# Side-chain replacements in a minibinder against a Lon N-terminal domain-containing protein

The target is a Lon N-terminal domain-containing protein from Alphaproteobacteria.

Target sequence: MNDYTSDVATTPLPSAVPVFPLTGALLFPRGLLPLNIFEPRYLAMVRDAMEAKGAASRIIGMIQARGEGSIAGESPPLFNVGCLGRITDYRETDDGRILIALVGVSRFRVGAELDRPTLYRQVLADYHGFGSDRDEPSALGPAARAGLEDVLRSYLDAQGLAADWEAVKNADDESLVTTLACVCPFDPAEKQALLEASDLPERAATLTALMTFAGNPAGRGDRPTLQ

Starting binder sequence: MSKKEIAEDIGKIIVKSYEKAKRKGNKELMMEFSDLYYLAELVARVVDSDDKDDNIQLLKEFIRRNFGDILKYLLIKIQMLNQRLQ

Backbone model:
Amino acid sequence: MNDYTSDVATTPLPSAVPVFPLTGALLFPRGLLPLNIFEPRYLAMVRDAMEAKGAASRIIGMIQARGEGSIAGESPPLFNVGCLGRITDYRETDDGRILIALVGVSRFRVGAELDRPTLYRQVLADYHGFGSDRDEPSALGPAARAGLEDVLRSYLDAQGLAADWEAVKNADDESLVTTLACVCPFDPAEKQALLEASDLPERAATLTALMTFAGNPAGRGDRPTLQ
Amino acid sequence: MSKKEIAEDIGKIIVKSYEKAKRKGNKELMMEFSDLYYLAELVARVVDSDDKDDNIQLLKEFIRRNFGDILKYLLIKIQMLNQRLQ
């Protein structure tokens, strides 16, 4: 029996979700995201989640913001899809920060934003269409896996990075795709497309395309290749 | 070498990079190396833990299943951040 799958599959899903808007950060179902919390509103959010009961206990939603806001004091708009995270490790530091580790439970679509007396934002979460997020991980067909590995090799060579090809060869399909989605320096919209992919084959195809363009300087003529 | 010891060694590498960022006054990179260190420390603390808490067990299972991938992530991020440290 897979112990983590049992816990994730049976966790109740709350309808109202406090959200941590963080541009550039992804959380996938069954993924791990460590966070360093230092802003007072988000310290309160984490403490509230640790004290909450029922389906909301130890739960926060990770979601990307669309920019920094256009006027001082405005909250930036959110992307449409985030991922519910369960707090599986919690530590307060001597200097007043909180360190947490989130494990991804399920993606959700942002519904209405709630008017609550907290300084952190809360939304209604819509889980329809994401039911498979709590199922056993999908696999890739052999051709898709081989294609991803080929592009990864070219991509790492172009970035000047070494890889442990024995470990790549041994990684299961979801772990490889999810790790690359988190590690590679994609911009926020590209990261969002990886999160919103309907299933593992689609996410792998998107990832492959993104790595292909990044490994081709003509296709990605941005500043990193000139330095 | 145990999984715990490997993670601890990576933590030491991150500390060296953090100290370099500190000497250069680069607070953004200090924060990023500090966050990376938390992941390495979490792995070292949890990978062989006997704590029966359900949340710790869930985290332990994830870390042990993905240990190689987590190590690669840490090493790649260290390299990428050090390139920015210039």
């Amino acid at each position: 029996m897979n112990d983590y799958t049992s816990d994730v599959a049976t966790t109740p899903l709350p309808s109202a979700v406090p959200v941590f808007p963080l541009t550039g950060a992804l959380l996938f179902p069954r993924g791990l995201l460590p966070l360093n919390i230092f802003e007072p509103r988000y310290l309160a959010m984490v403490r509230d989640a640790m004290e909450a009961k029922g389906a909301a206990s130890r739960i926060i939603g990770m979601i990307q913001a669309r920019g920094e806001g256009s006027i001082a004091g405005e909250s930036p708009p959110l992307f449409n899809v985030g991922c519910l995270g369960r707090i599986t490790d919690y530590r307060e530091t001597d200097d007043g920060r909180i360190l947490i580790a989130l494990v991804g439970v399920s993606r959700f679509r942002v519904g209405a934003e709630l008017d609550r007396p907290t300084l952190y934002r809360q939304v209604l979460a819509d889980y329809h269409g994401f039911g498979s997020d709590r199922d056993e991980p999908s696999a890739l067909g052999p051709a898709a896996r081989a294609g991803l590995e080929d592009v990864l090799r070219s991509y790492l060579d172009a970035q000047g990075l070494a890889a442990d090809w024995e470990a790549v060869k041994n990684a299961d399909d979801e772990s490889l795709v999810t790790t690359l989605a988190c590690v590679c320096p994609f911009d926020p919209a590209e990261k969002q497309a990886l999160l919103e992919a309907s299933d593992l084959p689609e996410r792998a195809a998107t990832l492959t395309a993104l790595m292909t363009f990044a490994g081709n300087p003509a296709g990605r003529g941005d500043r990193p290749t000139l330095q | 070498m145990s999984k715990k010891e490997i993670a601890e060694d990576i933590g030491k590498i991150i500390v060296k990079s953090y100290e370099k960022a500190k000497r250069k006054g680069n607070k953004e990179l200090m924060m990023e190396f500090s966050d990376l260190y938390y992941l390495a420390e979490l792995v070292a603390r949890v990978v062989d833990s006997d704590d029966k808490d359900d949340n710790i067990q869930l985290l332990k299972e994830f870390i042990r299943r993905n240990f190689g991938d987590i190590l690669k992530y840490l090493l790649i991020k260290i390299q990428m951040l050090n390139q920015r440290l210039q």

All structures and binding outcomes here are computed predictions, with no experiment behind them.

## L to F at position 42

Problem: Binder L42, on helix 2, rests against target D89. Suppose it becomes F. What happens to predicted binding?

Solution: It probably weakens, and the starting design remains the running best. The mutant has no reliable pose, so it is only a guess that the ring is too bulky here.

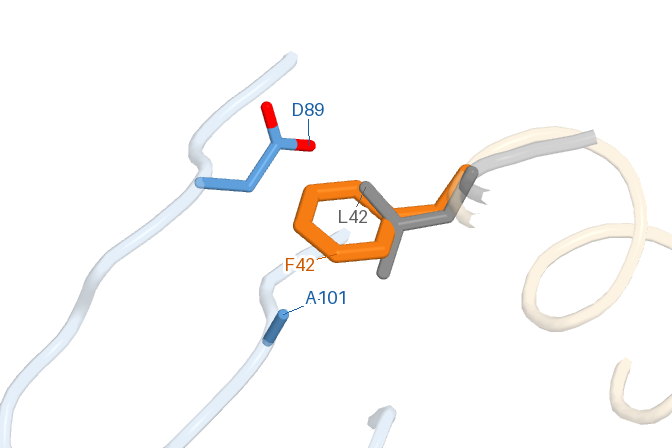
L to F at position 42, overlaid on the starting pose, with the old side chain gray, the new one orange, and target D89 and A101 blue. Here and below, any dashes link polar atoms that lie close in one sampled model; the text counts only contacts that most of the models share.

## L to E at position 42, I to M at position 76

Problem: Binder L42 touches target D89, and I76, on helix 3, touches target V183. Is predicted binding better after both replacements?

Solution: No, it is predicted to be worse. No dependable pose emerges. A carboxylate beside D89 could be repelled, but either replacement may be responsible.

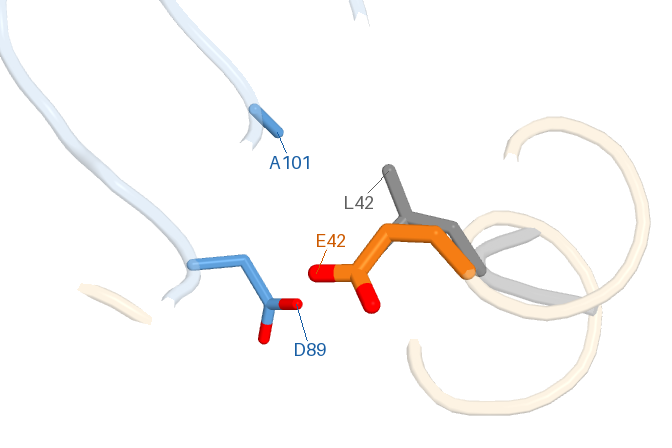
L to E at position 42, overlaid on the starting pose near target D89 and A101.

## E to H at position 41

Problem: Binder E41 forms a salt bridge with target R91. Before I order H here, should I expect it to hurt?

Solution: Yes, predicted binding suffers. Histidine is mostly uncharged and would attract arginine less, but with the pose uncertain, contacts cannot confirm that this is the cause.

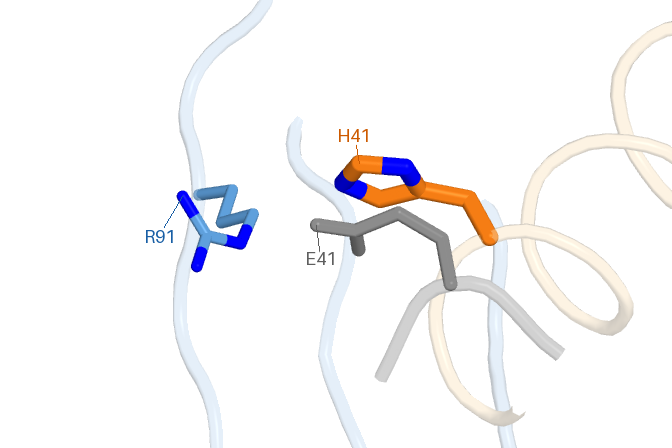
E to H at position 41, beside target R91.

## Y to V at position 38, Y to I at position 73

Problem: Binder Y38 lies against target P34, L99 and I100 and hydrogen-bonds to D89, while binder Y73 touches target V183. Do these replacements reduce predicted binding?

Solution: Yes, the prediction is weaker, and the mutant cannot be placed reliably. Both new side chains are shorter and lack a hydroxyl, which plausibly costs packing and the bond to D89.

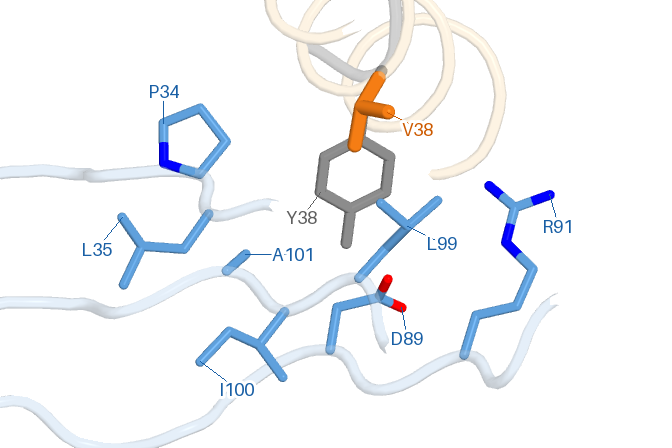
Y to V at position 38, overlaid on the starting pose near target P34, D89, L99 and I100.

## N to V at position 66

Problem: Binder N66, on helix 3, hydrogen-bonds to target S175. What would be expected with V there?

Solution: Binding is predicted to weaken, with no trustworthy pose. The valine side chain cannot hydrogen-bond, so the position may prefer a polar group.

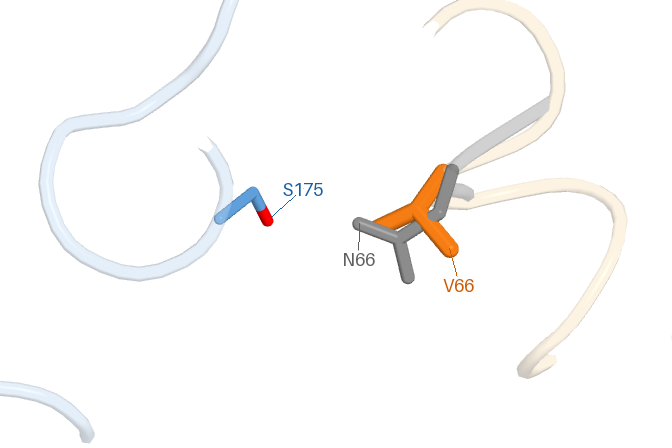
N to V at position 66, overlaid on the starting pose near target S175.

## L to Q at position 42, K to S at position 72

Problem: Binder L42 meets target D89, and binder K72 meets A167 on a target helix. Does the pair of replacements improve predicted binding, or not?

Solution: It does not, and the prediction worsens. The pose is unresolved. Both replacements remove nonpolar surface, which may matter, but their effects cannot be separated.

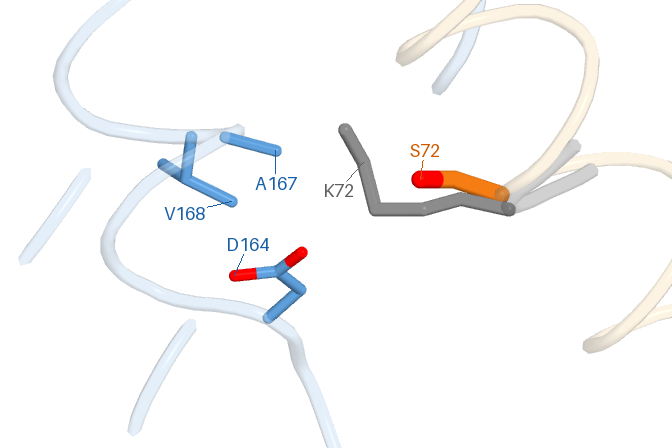
K to S at position 72, overlaid on the starting pose near target D164, A167 and V168.

## L to E at position 59

Problem: Binder L59, on helix 3, leans on T88 in a target strand. Before E goes on the order sheet, is it predicted to do harm?

Solution: Yes, modelled binding suffers. There is no firm pose to inspect, though partly burying a charge against the strand would probably be costly.

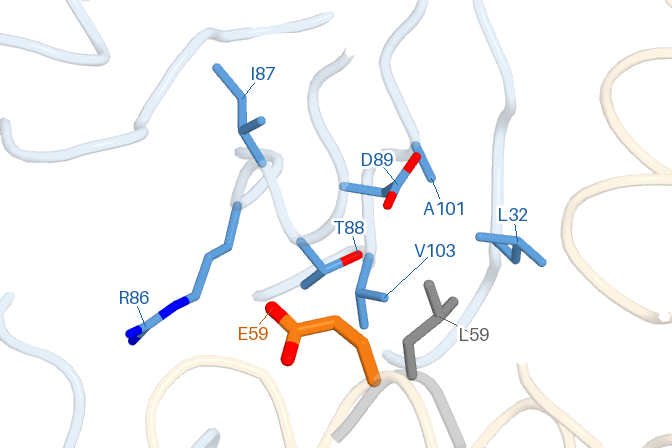
L to E at position 59, overlaid on the starting pose near target L32, T88 and V103.

## L to K at position 42

Problem: Binder L42 sits against the acidic target D89. Does K here reduce predicted binding?

Solution: Yes, computed binding drops despite the complementary charge, and no convincing pose appears. With F, E, Q and K all in poorer mutants, a medium-sized aliphatic side chain seems to fit best.

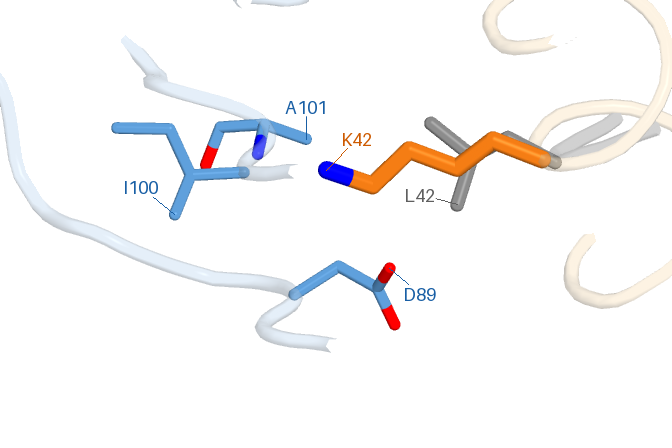
L to K at position 42, overlaid on the starting pose near target D89, I100 and A101.

## F to T at position 62

Problem: Binder F62, on helix 3, presses against target R30, G31 and L32. Suppose T takes its place. How does predicted binding respond?

Solution: It likely improves greatly, and this mutant becomes the running best. T62 touches target L32 and V103, and binder D69 gains contact with target T179. The large ring may have been keeping helix 3 from settling against the target.

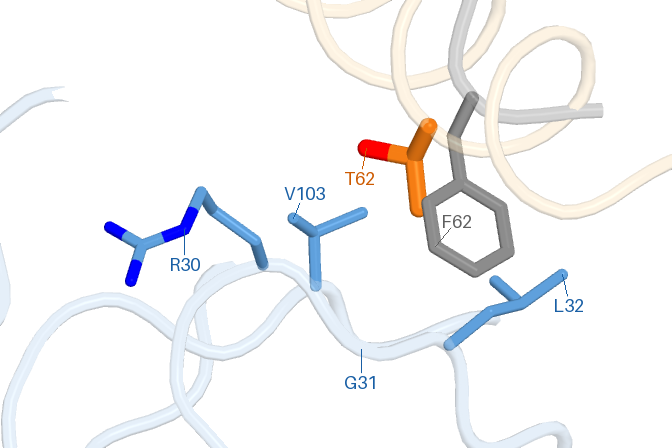
F to T at position 62, with target R30, G31, L32 and V103.

## E to R at position 41, R to K at position 65

Problem: Binder E41 pairs with target R91, while binder R65 only grazes target R30, P137, D172 and S175. Is predicted binding better after both replacements?

Solution: No, it is predicted to be far worse. K65 forms a salt bridge with target E136, but R41 finds no stable partner. A positive charge facing R91 is a plausible cause, although this mutant does not isolate it.

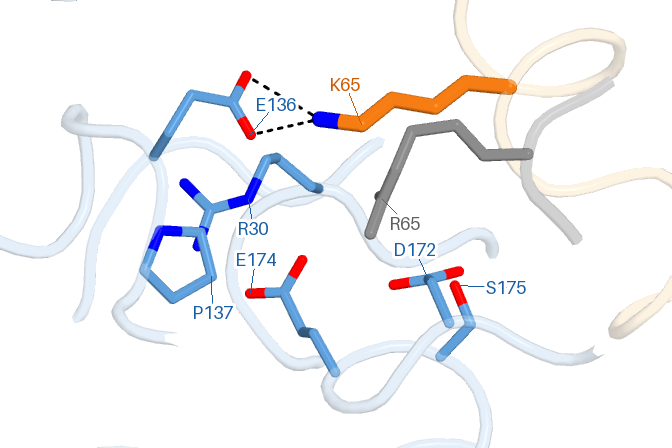
R to K at position 65, with target R30, E136, P137, D172 and S175.

## L to F at position 59

Problem: Binder L59 contacts target T88. If I order F instead, should I expect binding to suffer?

Solution: Yes, predicted binding suffers badly, and the pose becomes unreliable. Since E also fares poorly here, the site probably needs leucine's size and shape as well as its hydrophobicity.

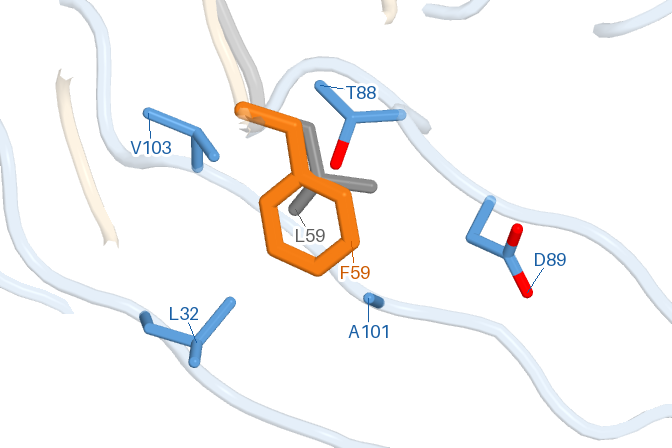
L to F at position 59, with target L32, T88, A101 and V103.

## N to Y at position 55, D to A at position 69

Problem: Binder N55 touches target R58 and T88 and hydrogen-bonds to R86. Binder D69 hydrogen-bonds to target S175 and T179. Do these replacements reduce predicted binding?

Solution: No, they increase it in the prediction, and both enter the running best. Y55 lies against target V8, R58 and R86, and A69 against S175 and T179. Alanine favors helices and avoids burying a charge, which may outweigh the lost hydrogen bonds, but neither replacement is tested alone.

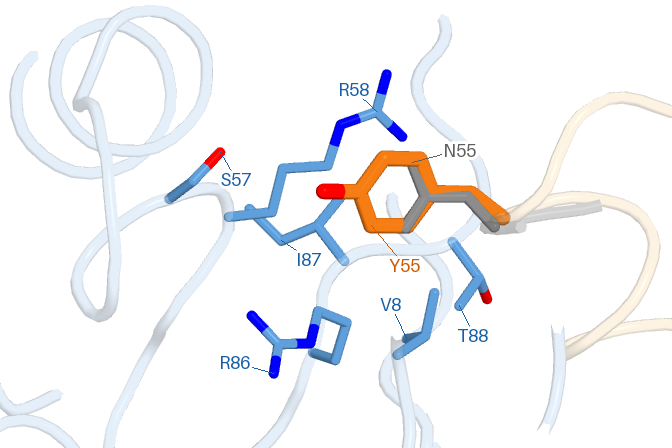
N to Y at position 55, with target V8, R58, R86 and T88.

## Y to N at position 55, K to V at position 72

Problem: Binder Y55 touches target V8, R58 and R86, and binder K72 now touches target V168. Suppose N returns and V is introduced. What happens to predicted binding?

Solution: It likely improves, making this mutant the running best. N55 touches R58 and again hydrogen-bonds to R86, while V72 covers target A167 and V168. Binder L71 also reaches A167, though binder N66 loses its bond to target S175. Valine plausibly suits this nonpolar patch better than lysine, and the result shows that Y55 is dispensable in this setting.

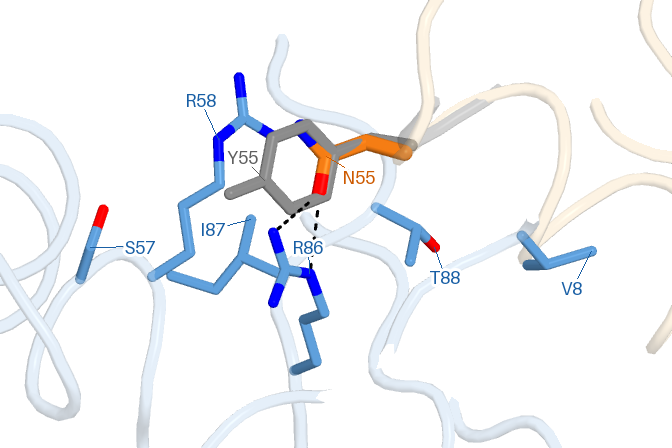
Y to N at position 55, with target V8, R58, R86 and T88.

## N to E at position 55, Y to F at position 73

Problem: Binder N55 meets target R58 and R86, and binder Y73 rests on target T179 and V183. Is predicted binding better with both replaced?

Solution: No, the prediction is about the same, so the running best stands. E55 forms a salt bridge with R86, and F73 keeps both contacts. The tyrosine hydroxyl seems unimportant, and the new charge pair brings no evident gain.

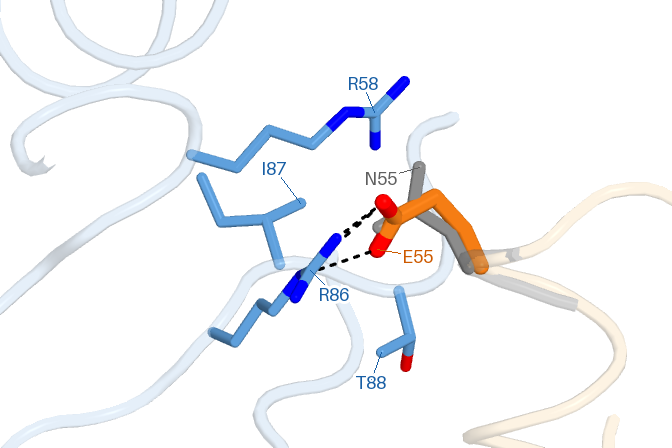
N to E at position 55, with target R58, R86 and T88.

## L to V at position 75

Problem: Binder L75 lies against A163 and D164 in a target loop. Before I order V here, is it predicted to hurt?

Solution: No, it is predicted to be essentially neutral, and it is not kept. The shorter V75 only brushes target A162 and D164, suggesting that close packing here contributes little.

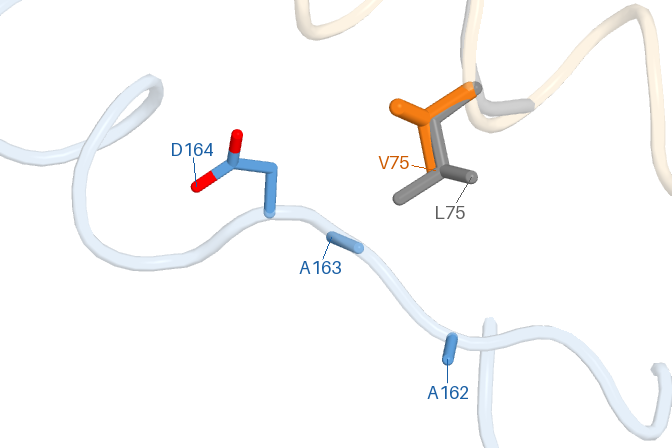
L to V at position 75, with target A162, A163 and D164.

## M to E at position 31, E to W at position 41

Problem: Binder M31 skims target N36, and binder E41 pairs with target R91. Do these helix 2 replacements reduce predicted binding?

Solution: No, modelled binding holds, and the running best is unchanged. E31 has no lasting contact, while W41 lies against R91. Binder N55 gains target T88 and binder L59 gains target L32, but binder L42 loses target A101. An aromatic ring against arginine may make up for the missing salt bridge.

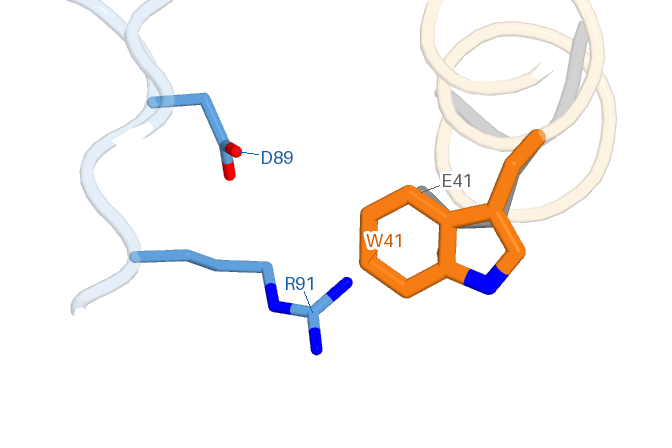
E to W at position 41, with target D89 and R91.

## D to R at position 35, L to V at position 75

Problem: Binder D35 hydrogen-bonds to target N36, and binder L75 touches target A163 and D164. Suppose both are replaced. What happens to predicted binding?

Solution: Probably little, and neither replacement is carried forward. R35 rests on target P34 and hydrogen-bonds to its backbone, while V75 keeps A163. Binder M31, N55 and L59 gain contacts with target F38, T88 and L32, respectively. One hydrogen bond may simply stand in for another.

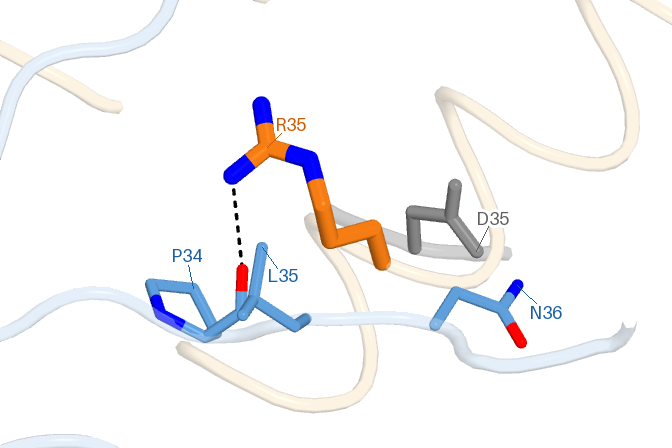
D to R at position 35, with target P34, L35 and N36.

## What the predictions favor

The best design overall carries F to T at position 62, D to A at position 69 and K to V at position 72. It has a confidently modelled interface and is predicted to bind far better than the start.

Final sequence: MSKKEIAEDIGKIIVKSYEKAKRKGNKELMMEFSDLYYLAELVARVVDSDDKDDNIQLLKETIRRNFGAILVYLLIKIQMLNQRLQ

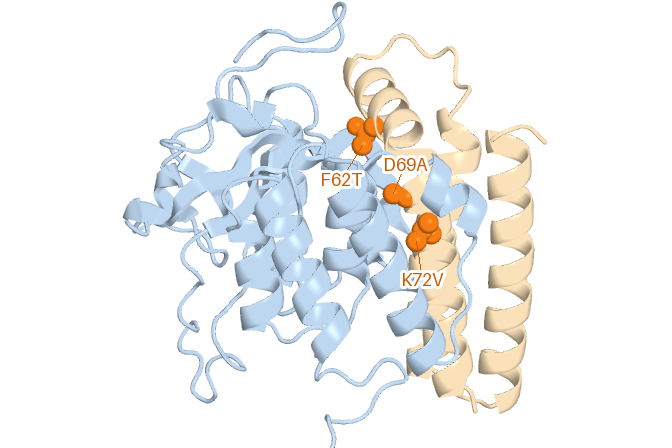
The final complex, with the target pale blue, the binder pale orange and the side chains that differ from the start as orange spheres.

On binder helix 3, the predictions favor compact side chains. The clearest case is T62 against target V103, the only gain traced to a single replacement. A69 against target S175 and T179, and V72 against target A167 and V168, suggest that small uncharged residues suit those sites too, although each arrives with a second replacement. Position 59 favors leucine, position 66 appears to want a polar group, and position 73 accepts Y or F.

On helix 2, the predictions favor leucine at position 42 and, less certainly, Y38 against target P34, L99, I100 and D89. Position 41 does best with a partner for target R91, either glutamate or apparently tryptophan. Binder positions 31, 35, 55 and 75 look more permissive.

The predictions argue against phenylalanine at positions 42, 59 and 62, charged residues at 42, glutamate at 59, valine at 66, and histidine or probably arginine at 41.